Antibody mutations against a DUF3248 domain-containing protein

An aspartate ends the sequence of the target, a DUF3248 domain-containing protein, and places a negative charge beside a largely hydrophobic strand. The binder is an antibody Fv directed at this region.

Target sequence: MDDTLRHQIDLAAFPADVQVTHVPGPGVVLRATREGRGLELQVTPDAQRIYGEGPALSAALAQLKQAAAQGLPEAHPDGSFERLVFIGD

Starting design: VH: QVQLVQSGAEVKKPGASVKVSCKGSGYTFDDGSIHWVRQAPGQRLEWIGEIAEYYGFAKYNQKFKGRVTLTVDISASTAYMELSSLRSEDTAVYYCARRDPDAPPGSGFAIWGQGTLVTVSS VL: DVVMTQSPLSLPVTPGEPASISCRSSQSHSSRYAKGKLNWYLQKPGQSPQLLIYGDSNRASGVPDRFSGSGSGTDFTLKISRVEAEDVGVYYCMQSQQHPQTFGQGTKVEIK

Predicted starting complex, target first:
Amino acid sequence: MDDTLRHQIDLAAFPADVQVTHVPGPGVVLRATREGRGLELQVTPDAQRIYGEGPALSAALAQLKQAAAQGLPEAHPDGSFERLVFIGD
Amino acid sequence: QVQLVQSGAEVKKPGASVKVSCKGSGYTFDDGSIHWVRQAPGQRLEWIGEIAEYYGFAKYNQKFKGRVTLTVDISASTAYMELSSLRSEDTAVYYCARRDPDAPPGSGFAIWGQGTLVTVSS
Amino acid sequence: DVVMTQSPLSLPVTPGEPASISCRSSQSHSSRYAKGKLNWYLQKPGQSPQLLIYGDSNRASGVPDRFSGSGSGTDFTLKISRVEAEDVGVYYCMQSQQHPQTFGQGTKVEIK
């Protein structure tokens, strides 16, 4: 995870017991986890081009943080997590 | 305040093209997106595509399969939708819409143009 | 494409009474839709659509608090706690989880 992405995640101010990591995928894919629960959010390449990389990431992190506050879903039986897609508006 | 003002109604024959304009006022074209949505008589709303106001990058509903072209003139704060090879089923009211300029991406379409009726008949 | 299905399609109401509109997503993966991607619009007769609710439950600026949105997964609800005459029109849900964004069929609310 590069320093710019880490800084944006830090600015979003997730709860201390939520871990946020960058995972492989098209655009930018972030994973928020707490214990055995987690949720991924993909910012698509198109959203990055339409809204700008910074603003799209900031809006997506806010949505991921809101989802984390409302409760992260359990992992699927195969260990994968539900993935949301941020397409912008 | 913040408004989207569209060009006037159009009557076209099958096979022609139409170009609808959508002028923004009360804000400057920025990191927002102009969405285009149509509504045929008695039918639900249908998303056509969107175009970045500043970057000019467009994303299209594949249903229109290359018949639609979205463009932006940022200096005029105006977006355009051109629909070619018109058919009678393209008769609809065409809207432009965007999020509130003070809201982040993903906040829904708070600002709508007044709509442009396009009628396609022989 | 994701199909959004509204129920009922027609909703005659008496002013002062509550109303409830359902919207269901056709997404076959039960957990594909996250909270925050369902919007509600009202199209009053002869007007452009207006945003009521975004992100499942957030009221747009200027929308009265008698309107509320809720739901999760594939099932979402718009409630009007006390219908007023100005609330007549067609209500649409819209998913913005994936392209193309899609709308429900609409629910026509009218005074009976």

All structures and binding effects described here are computed predictions, not laboratory measurements. Numbering runs sequentially along each chain. Antibody residues are marked VH or VL, and unmarked residues belong to the target.

At the start, VH H35, VH R99 and VH G106 meet that aspartate, D89. CDR-H2 lies against D46 and R49 to G52, while VL reaches Q63, L84 and I87. Each design is made from, and compared with, the template: the best design so far.

Is VL S31L, in CDR-L1, likely to strengthen binding?

Result: No, it is predicted to weaken it. The serine has no consistent contact with the target, and the leucine variant cannot be placed reliably, so contacts do not explain the loss.

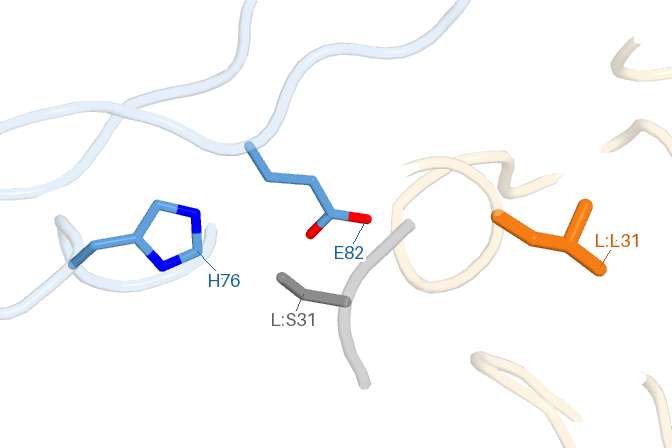
VL S31L is laid onto the template's pose, with the old side chain gray, the new one orange, and target H76 and E82 blue. Dashes in these pictures mark polar contacts in a single prediction; the text counts only contacts that most of the models share.

Is VL K35L, in CDR-L1, deleterious to binding?

Result: No, it is predicted to be advantageous, and this design becomes the template. The lysine has no regular partner, whereas leucine rests against A67 and L84, a nonpolar patch that probably suits it better. VL S96 also gains a hydrogen bond to the D89 backbone, although VL R32 comes near the like charge of target R37.

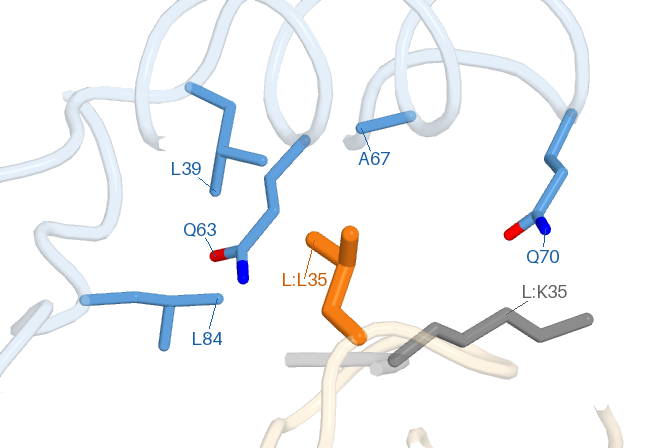
VL K35L is shown with target L39, Q63, A67, Q70 and L84.

Does VH F57K, in CDR-H2, raise, lower or preserve binding?

Result: It lowers predicted binding. Phenylalanine lies against R49, while lysine contacts I50 instead. New hydrogen bonds form elsewhere, but those from VH H35 and VH G106 to D89 disappear, and VH P105 leaves Y51. These losses, or a positive charge near R49, may be responsible.

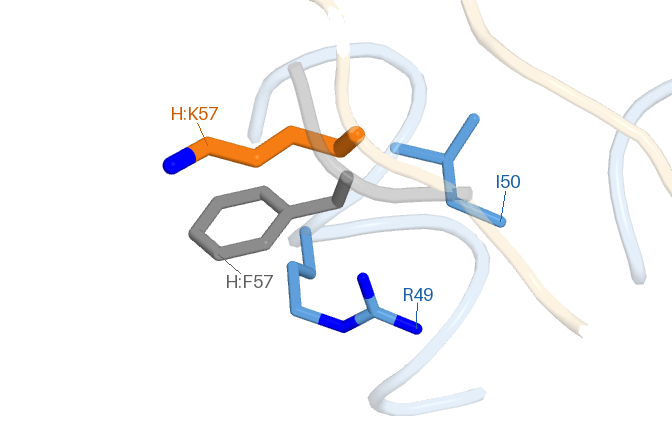
VH F57K is shown with target R49 and I50.

Compared with the template, does VH A52G, in CDR-H2, improve binding?

Result: Yes, modelled binding improves greatly, and the mutation is carried forward. Alanine presses against I50, which glycine only grazes, while VH Y55 gains contact with Y51 and VL Y33 with G71. Removing the methyl group may relieve crowding or let the loop settle more favorably.

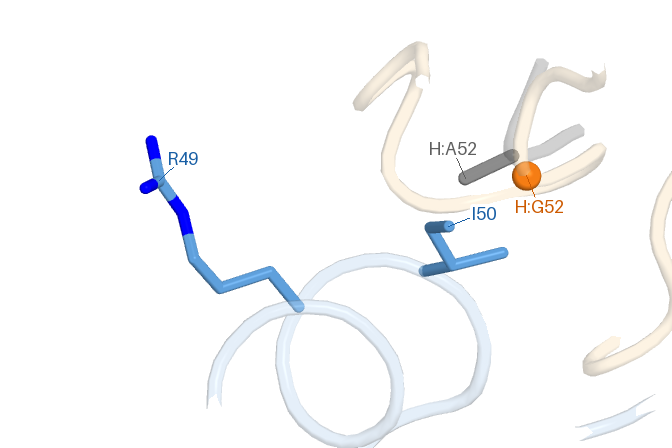
VH A52G is shown with target R49 and I50.

Is VH R99L, in CDR-H3, worth pursuing for binding?

Result: No, it is predicted to bind far worse. Arginine lies against D89 and forms a salt bridge with it. Leucine cannot pair with that charge, which may explain why no dependable model of the complex emerges.

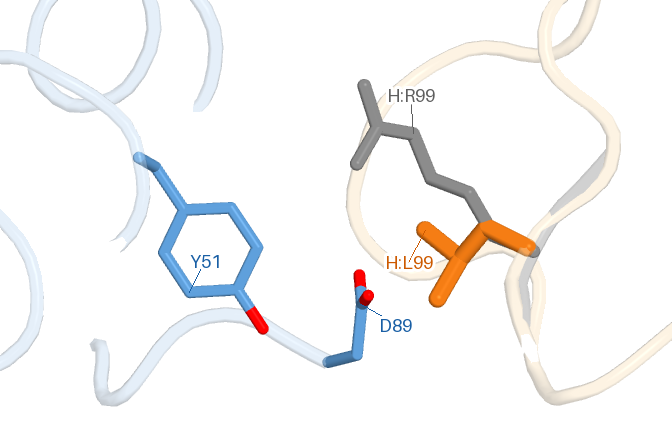
VH R99L is laid onto the template's pose beside target Y51 and D89.

Is VH F57V, in CDR-H2, likely to strengthen binding?

Result: No, it is predicted to be neutral, and the template stays. Valine keeps the ring's contacts with R49 and I50 but misses D46, and VL Y33 leaves G71 and L72. A smaller hydrophobic side chain seems sufficient here.

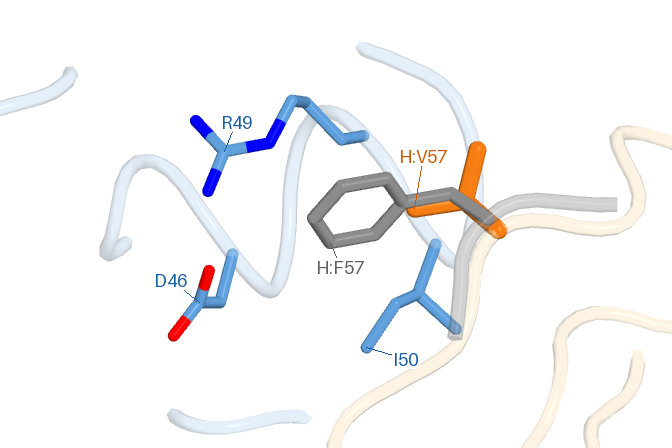
VH F57V is shown with target D46, R49 and I50.

Is VH H35Y, in CDR-H1, deleterious to binding?

Result: Yes, it is predicted to be highly deleterious. Histidine touches D89 and hydrogen-bonds to it. Tyrosine does both and adds bonds to Y51 and the D89 backbone, but Y51 loses its hydrogen bond from VH E50 and its contact with VH Y55. The larger ring may disturb its neighbors more than the new bonds can repay.

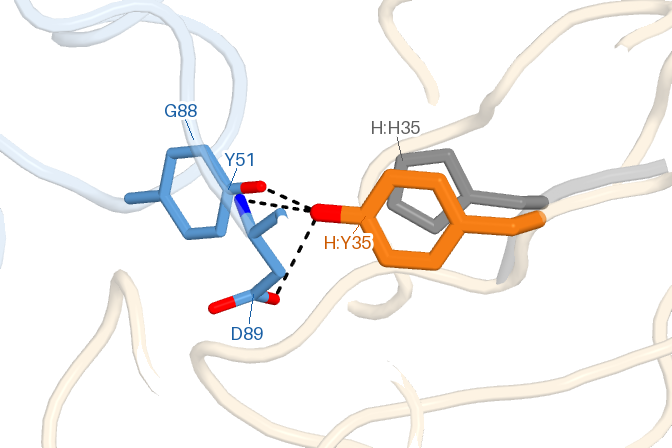
VH H35Y is shown with target Y51, G88 and D89.

Does VH R99A, in CDR-H3, raise, lower or preserve binding?

Result: It sharply lowers predicted binding. Alanine cannot form arginine's salt bridge to D89, and the variant's placement on the target is uncertain. Since leucine also fares badly, the missing charge is a likelier cause than size alone.

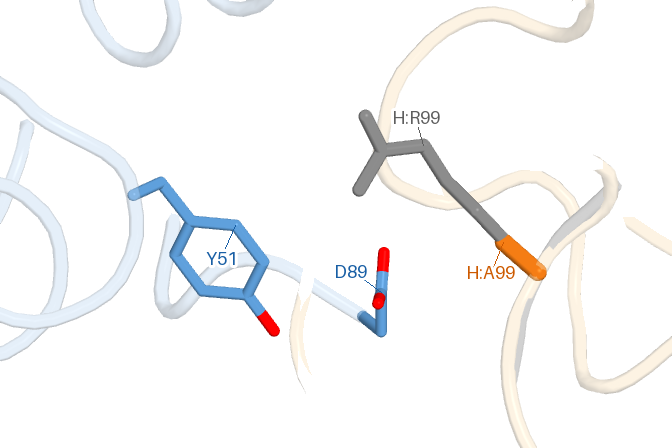
VH R99A is laid onto the template's pose beside target Y51 and D89.

Compared with the template, does VL K37Y, in CDR-L1, improve binding?

Result: No, computed binding is on a par, so lysine stays. Its hydrogen bond to Q63 gives way to tyrosine packing against L84, while VL Y33 loses touch with G71 and L72. The gains and losses may roughly cancel.

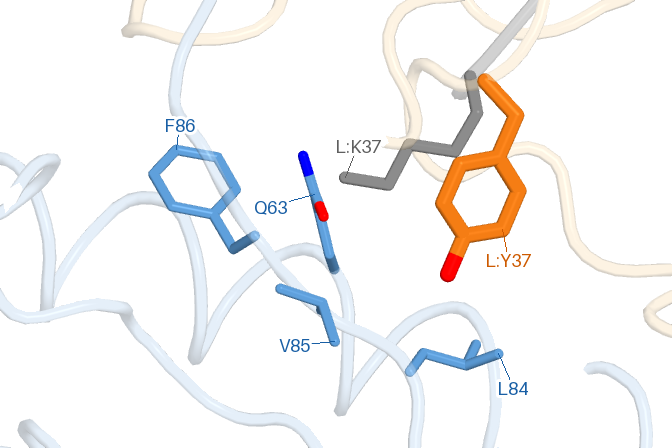
VL K37Y is shown with target Q63, L84, V85 and F86.

Is VH G106R, in CDR-H3, worth pursuing for binding?

Result: No, it is expected to bind worse. Arginine keeps glycine's backbone hydrogen bond to D89 and adds contact with F86. Among other shifts, VL S96 loses its bond to the D89 backbone and VL Q101 gains one. The contacts give no clear cause, though a bulky residue may strain this loop.

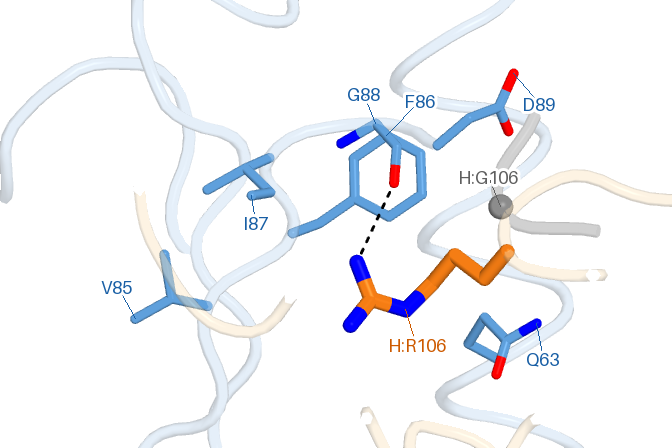
VH G106R is shown with target Q63 and V85 through D89.

Is VL Q101R, in CDR-L3, likely to strengthen binding?

Result: Yes, stronger binding is predicted, and this design becomes the template. Glutamine only brushes I87 and D89, whereas arginine rests on I87 and hydrogen-bonds to the backbone of both. Its length and positive charge plausibly suit this acidic chain end. Elsewhere, VH P105 reaches P55, VH F109 meets D89 and VL Q97 bonds to the V85 backbone, while VL Y33 and VL H99 give up contacts.

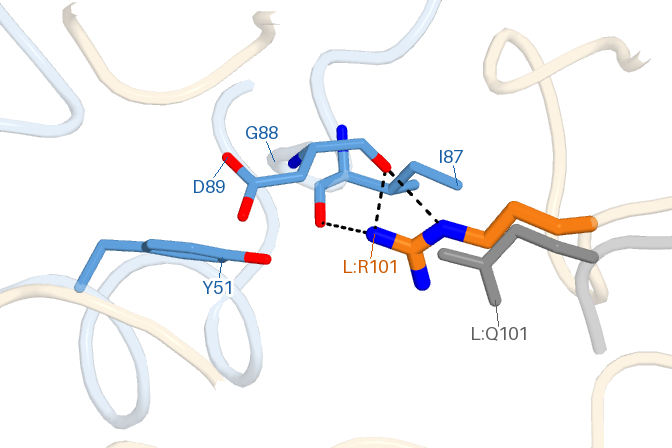
VL Q101R is shown with target Y51, I87, G88 and D89.

Is VL K37I, in CDR-L1, deleterious to binding?

Result: No, it is neutral in the prediction and is not kept. In this template, lysine hydrogen-bonds to the G88 backbone, while isoleucine merely skims Q63. That bond appears to add little.

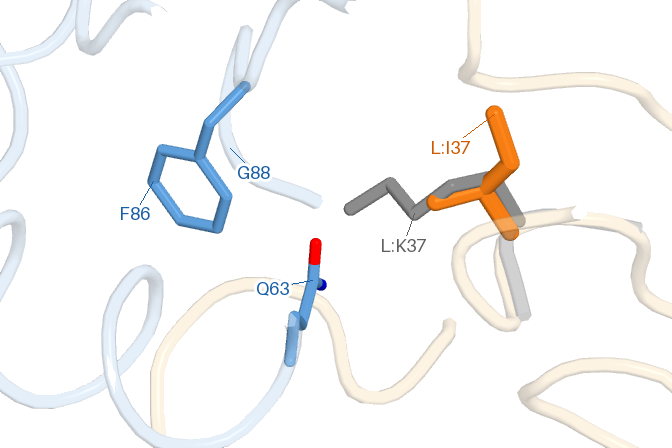
VL K37I is shown with target Q63, F86 and G88.

Does VL A34T, in CDR-L1, raise, lower or preserve binding?

Result: It preserves modelled binding, and the template is unchanged. Neither alanine nor threonine holds a persistent contact with the target, which probably explains the tolerance. VL Y33 gains a hydrogen bond to the G71 backbone without evident benefit.

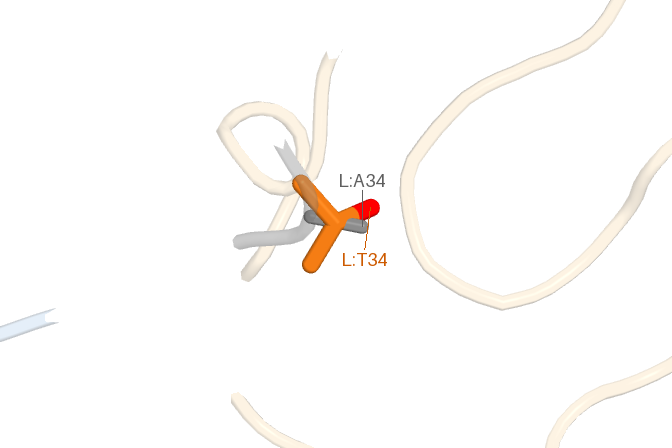
VL A34T is shown with no target residue near enough to draw.

Compared with the template, does VL R101P, in CDR-L3, improve binding?

Result: No, predicted binding declines steeply. Proline retains neither arginine's packing against I87 nor its bonds to the I87 and D89 backbone. VH P105 also leaves P55 and VH F109 leaves D89, although VL H99 returns to I87. Proline cannot donate hydrogen bonds, and its rigid ring may also distort the loop.

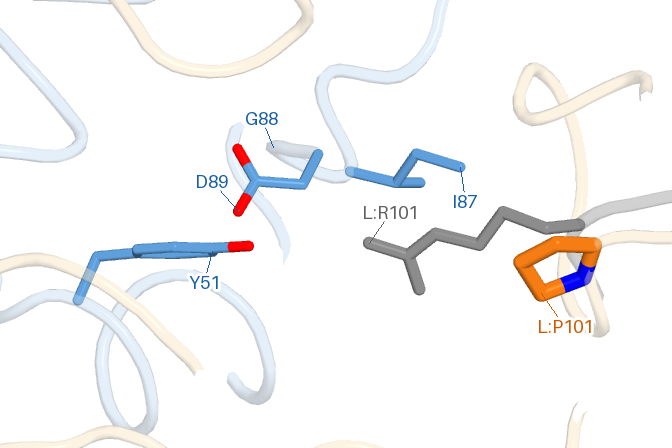
VL R101P is shown with target Y51, I87, G88 and D89.

Is VL Q97F, in CDR-L3, worth pursuing?

Result: Not for binding, which is predicted to stay about the same. Glutamine hydrogen-bonds to the V85 backbone, while phenylalanine makes only glancing contact with that residue. The bond seems dispensable, perhaps because water can replace it.

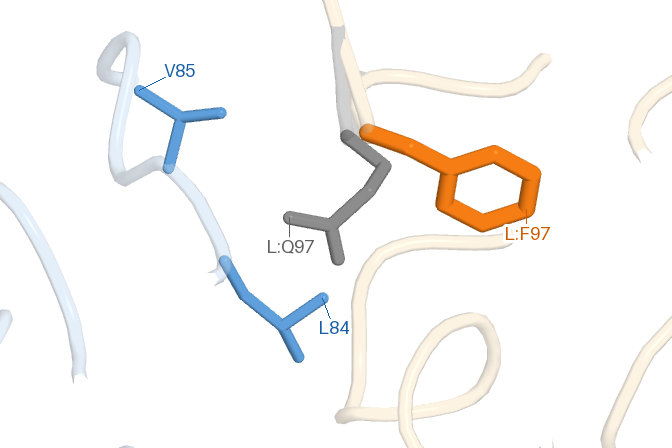
VL Q97F is shown with target L84 and V85.

Is VH F57V likely to strengthen binding now that the template carries VL R101?

Result: No, it is again predicted to be neutral, so phenylalanine stays. Here the ring contacts R49, and valine contacts both R49 and I50. This CDR-H2 position does not appear to need an aromatic ring.

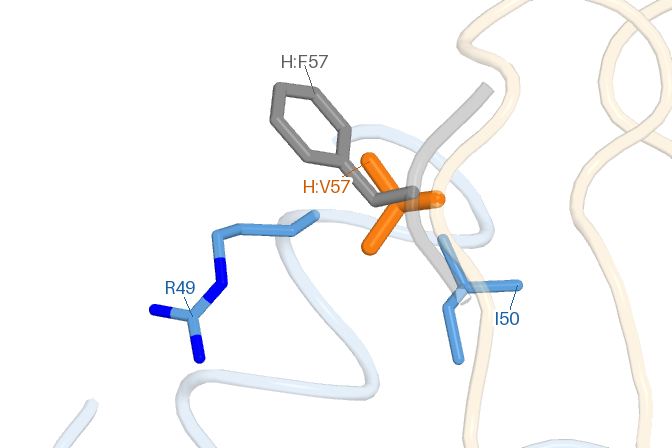
VH F57V is shown with target R49 and I50.

The best design overall carries VL K35L, VH A52G and VL Q101R, and is predicted to bind far better than the start, with a confidently modelled interface.

Final design: VH: QVQLVQSGAEVKKPGASVKVSCKGSGYTFDDGSIHWVRQAPGQRLEWIGEIGEYYGFAKYNQKFKGRVTLTVDISASTAYMELSSLRSEDTAVYYCARRDPDAPPGSGFAIWGQGTLVTVSS VL: DVVMTQSPLSLPVTPGEPASISCRSSQSHSSRYALGKLNWYLQKPGQSPQLLIYGDSNRASGVPDRFSGSGSGTDFTLKISRVEAEDVGVYYCMQSQQHPRTFGQGTKVEIK

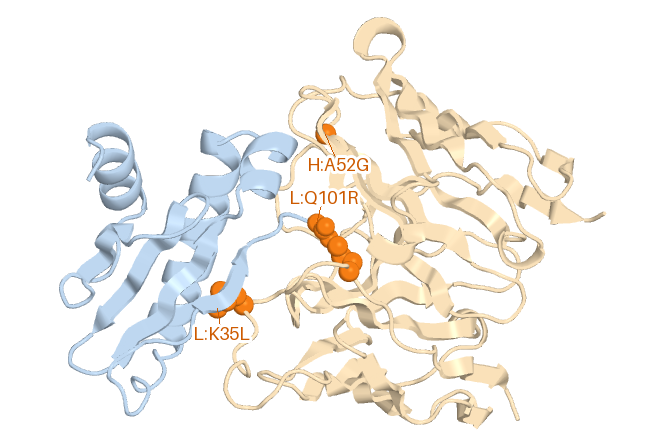
The whole final complex shows the target in pale blue, the binder in pale orange, and side chains that differ from the start as orange spheres.

The predictions favor a binder that surrounds target D89 with positive charge and hydrogen-bond donors: VH R99 for the salt bridge, VH H35 for a hydrogen bond, and VL R101 for the backbone of I87 and D89. They also favor leucine at VL 35, against L41 and L84 in the final complex, and glycine at VH 52 beside I50. VH 57 accepts either phenylalanine or valine against R49. The contacts of VH E50 with Y51, VH K59 with D46, and VH P105 with the patch around F86 complete this picture, though no mutation tests them directly.

VL 34, VL 37 and VL 97 tolerate the replacements tried. The predictions argue most strongly against nonpolar replacements for VH R99, tyrosine at VH 35 and proline at VL 101, and they also disfavor arginine at VH 106, lysine at VH 57 and leucine at VL 31.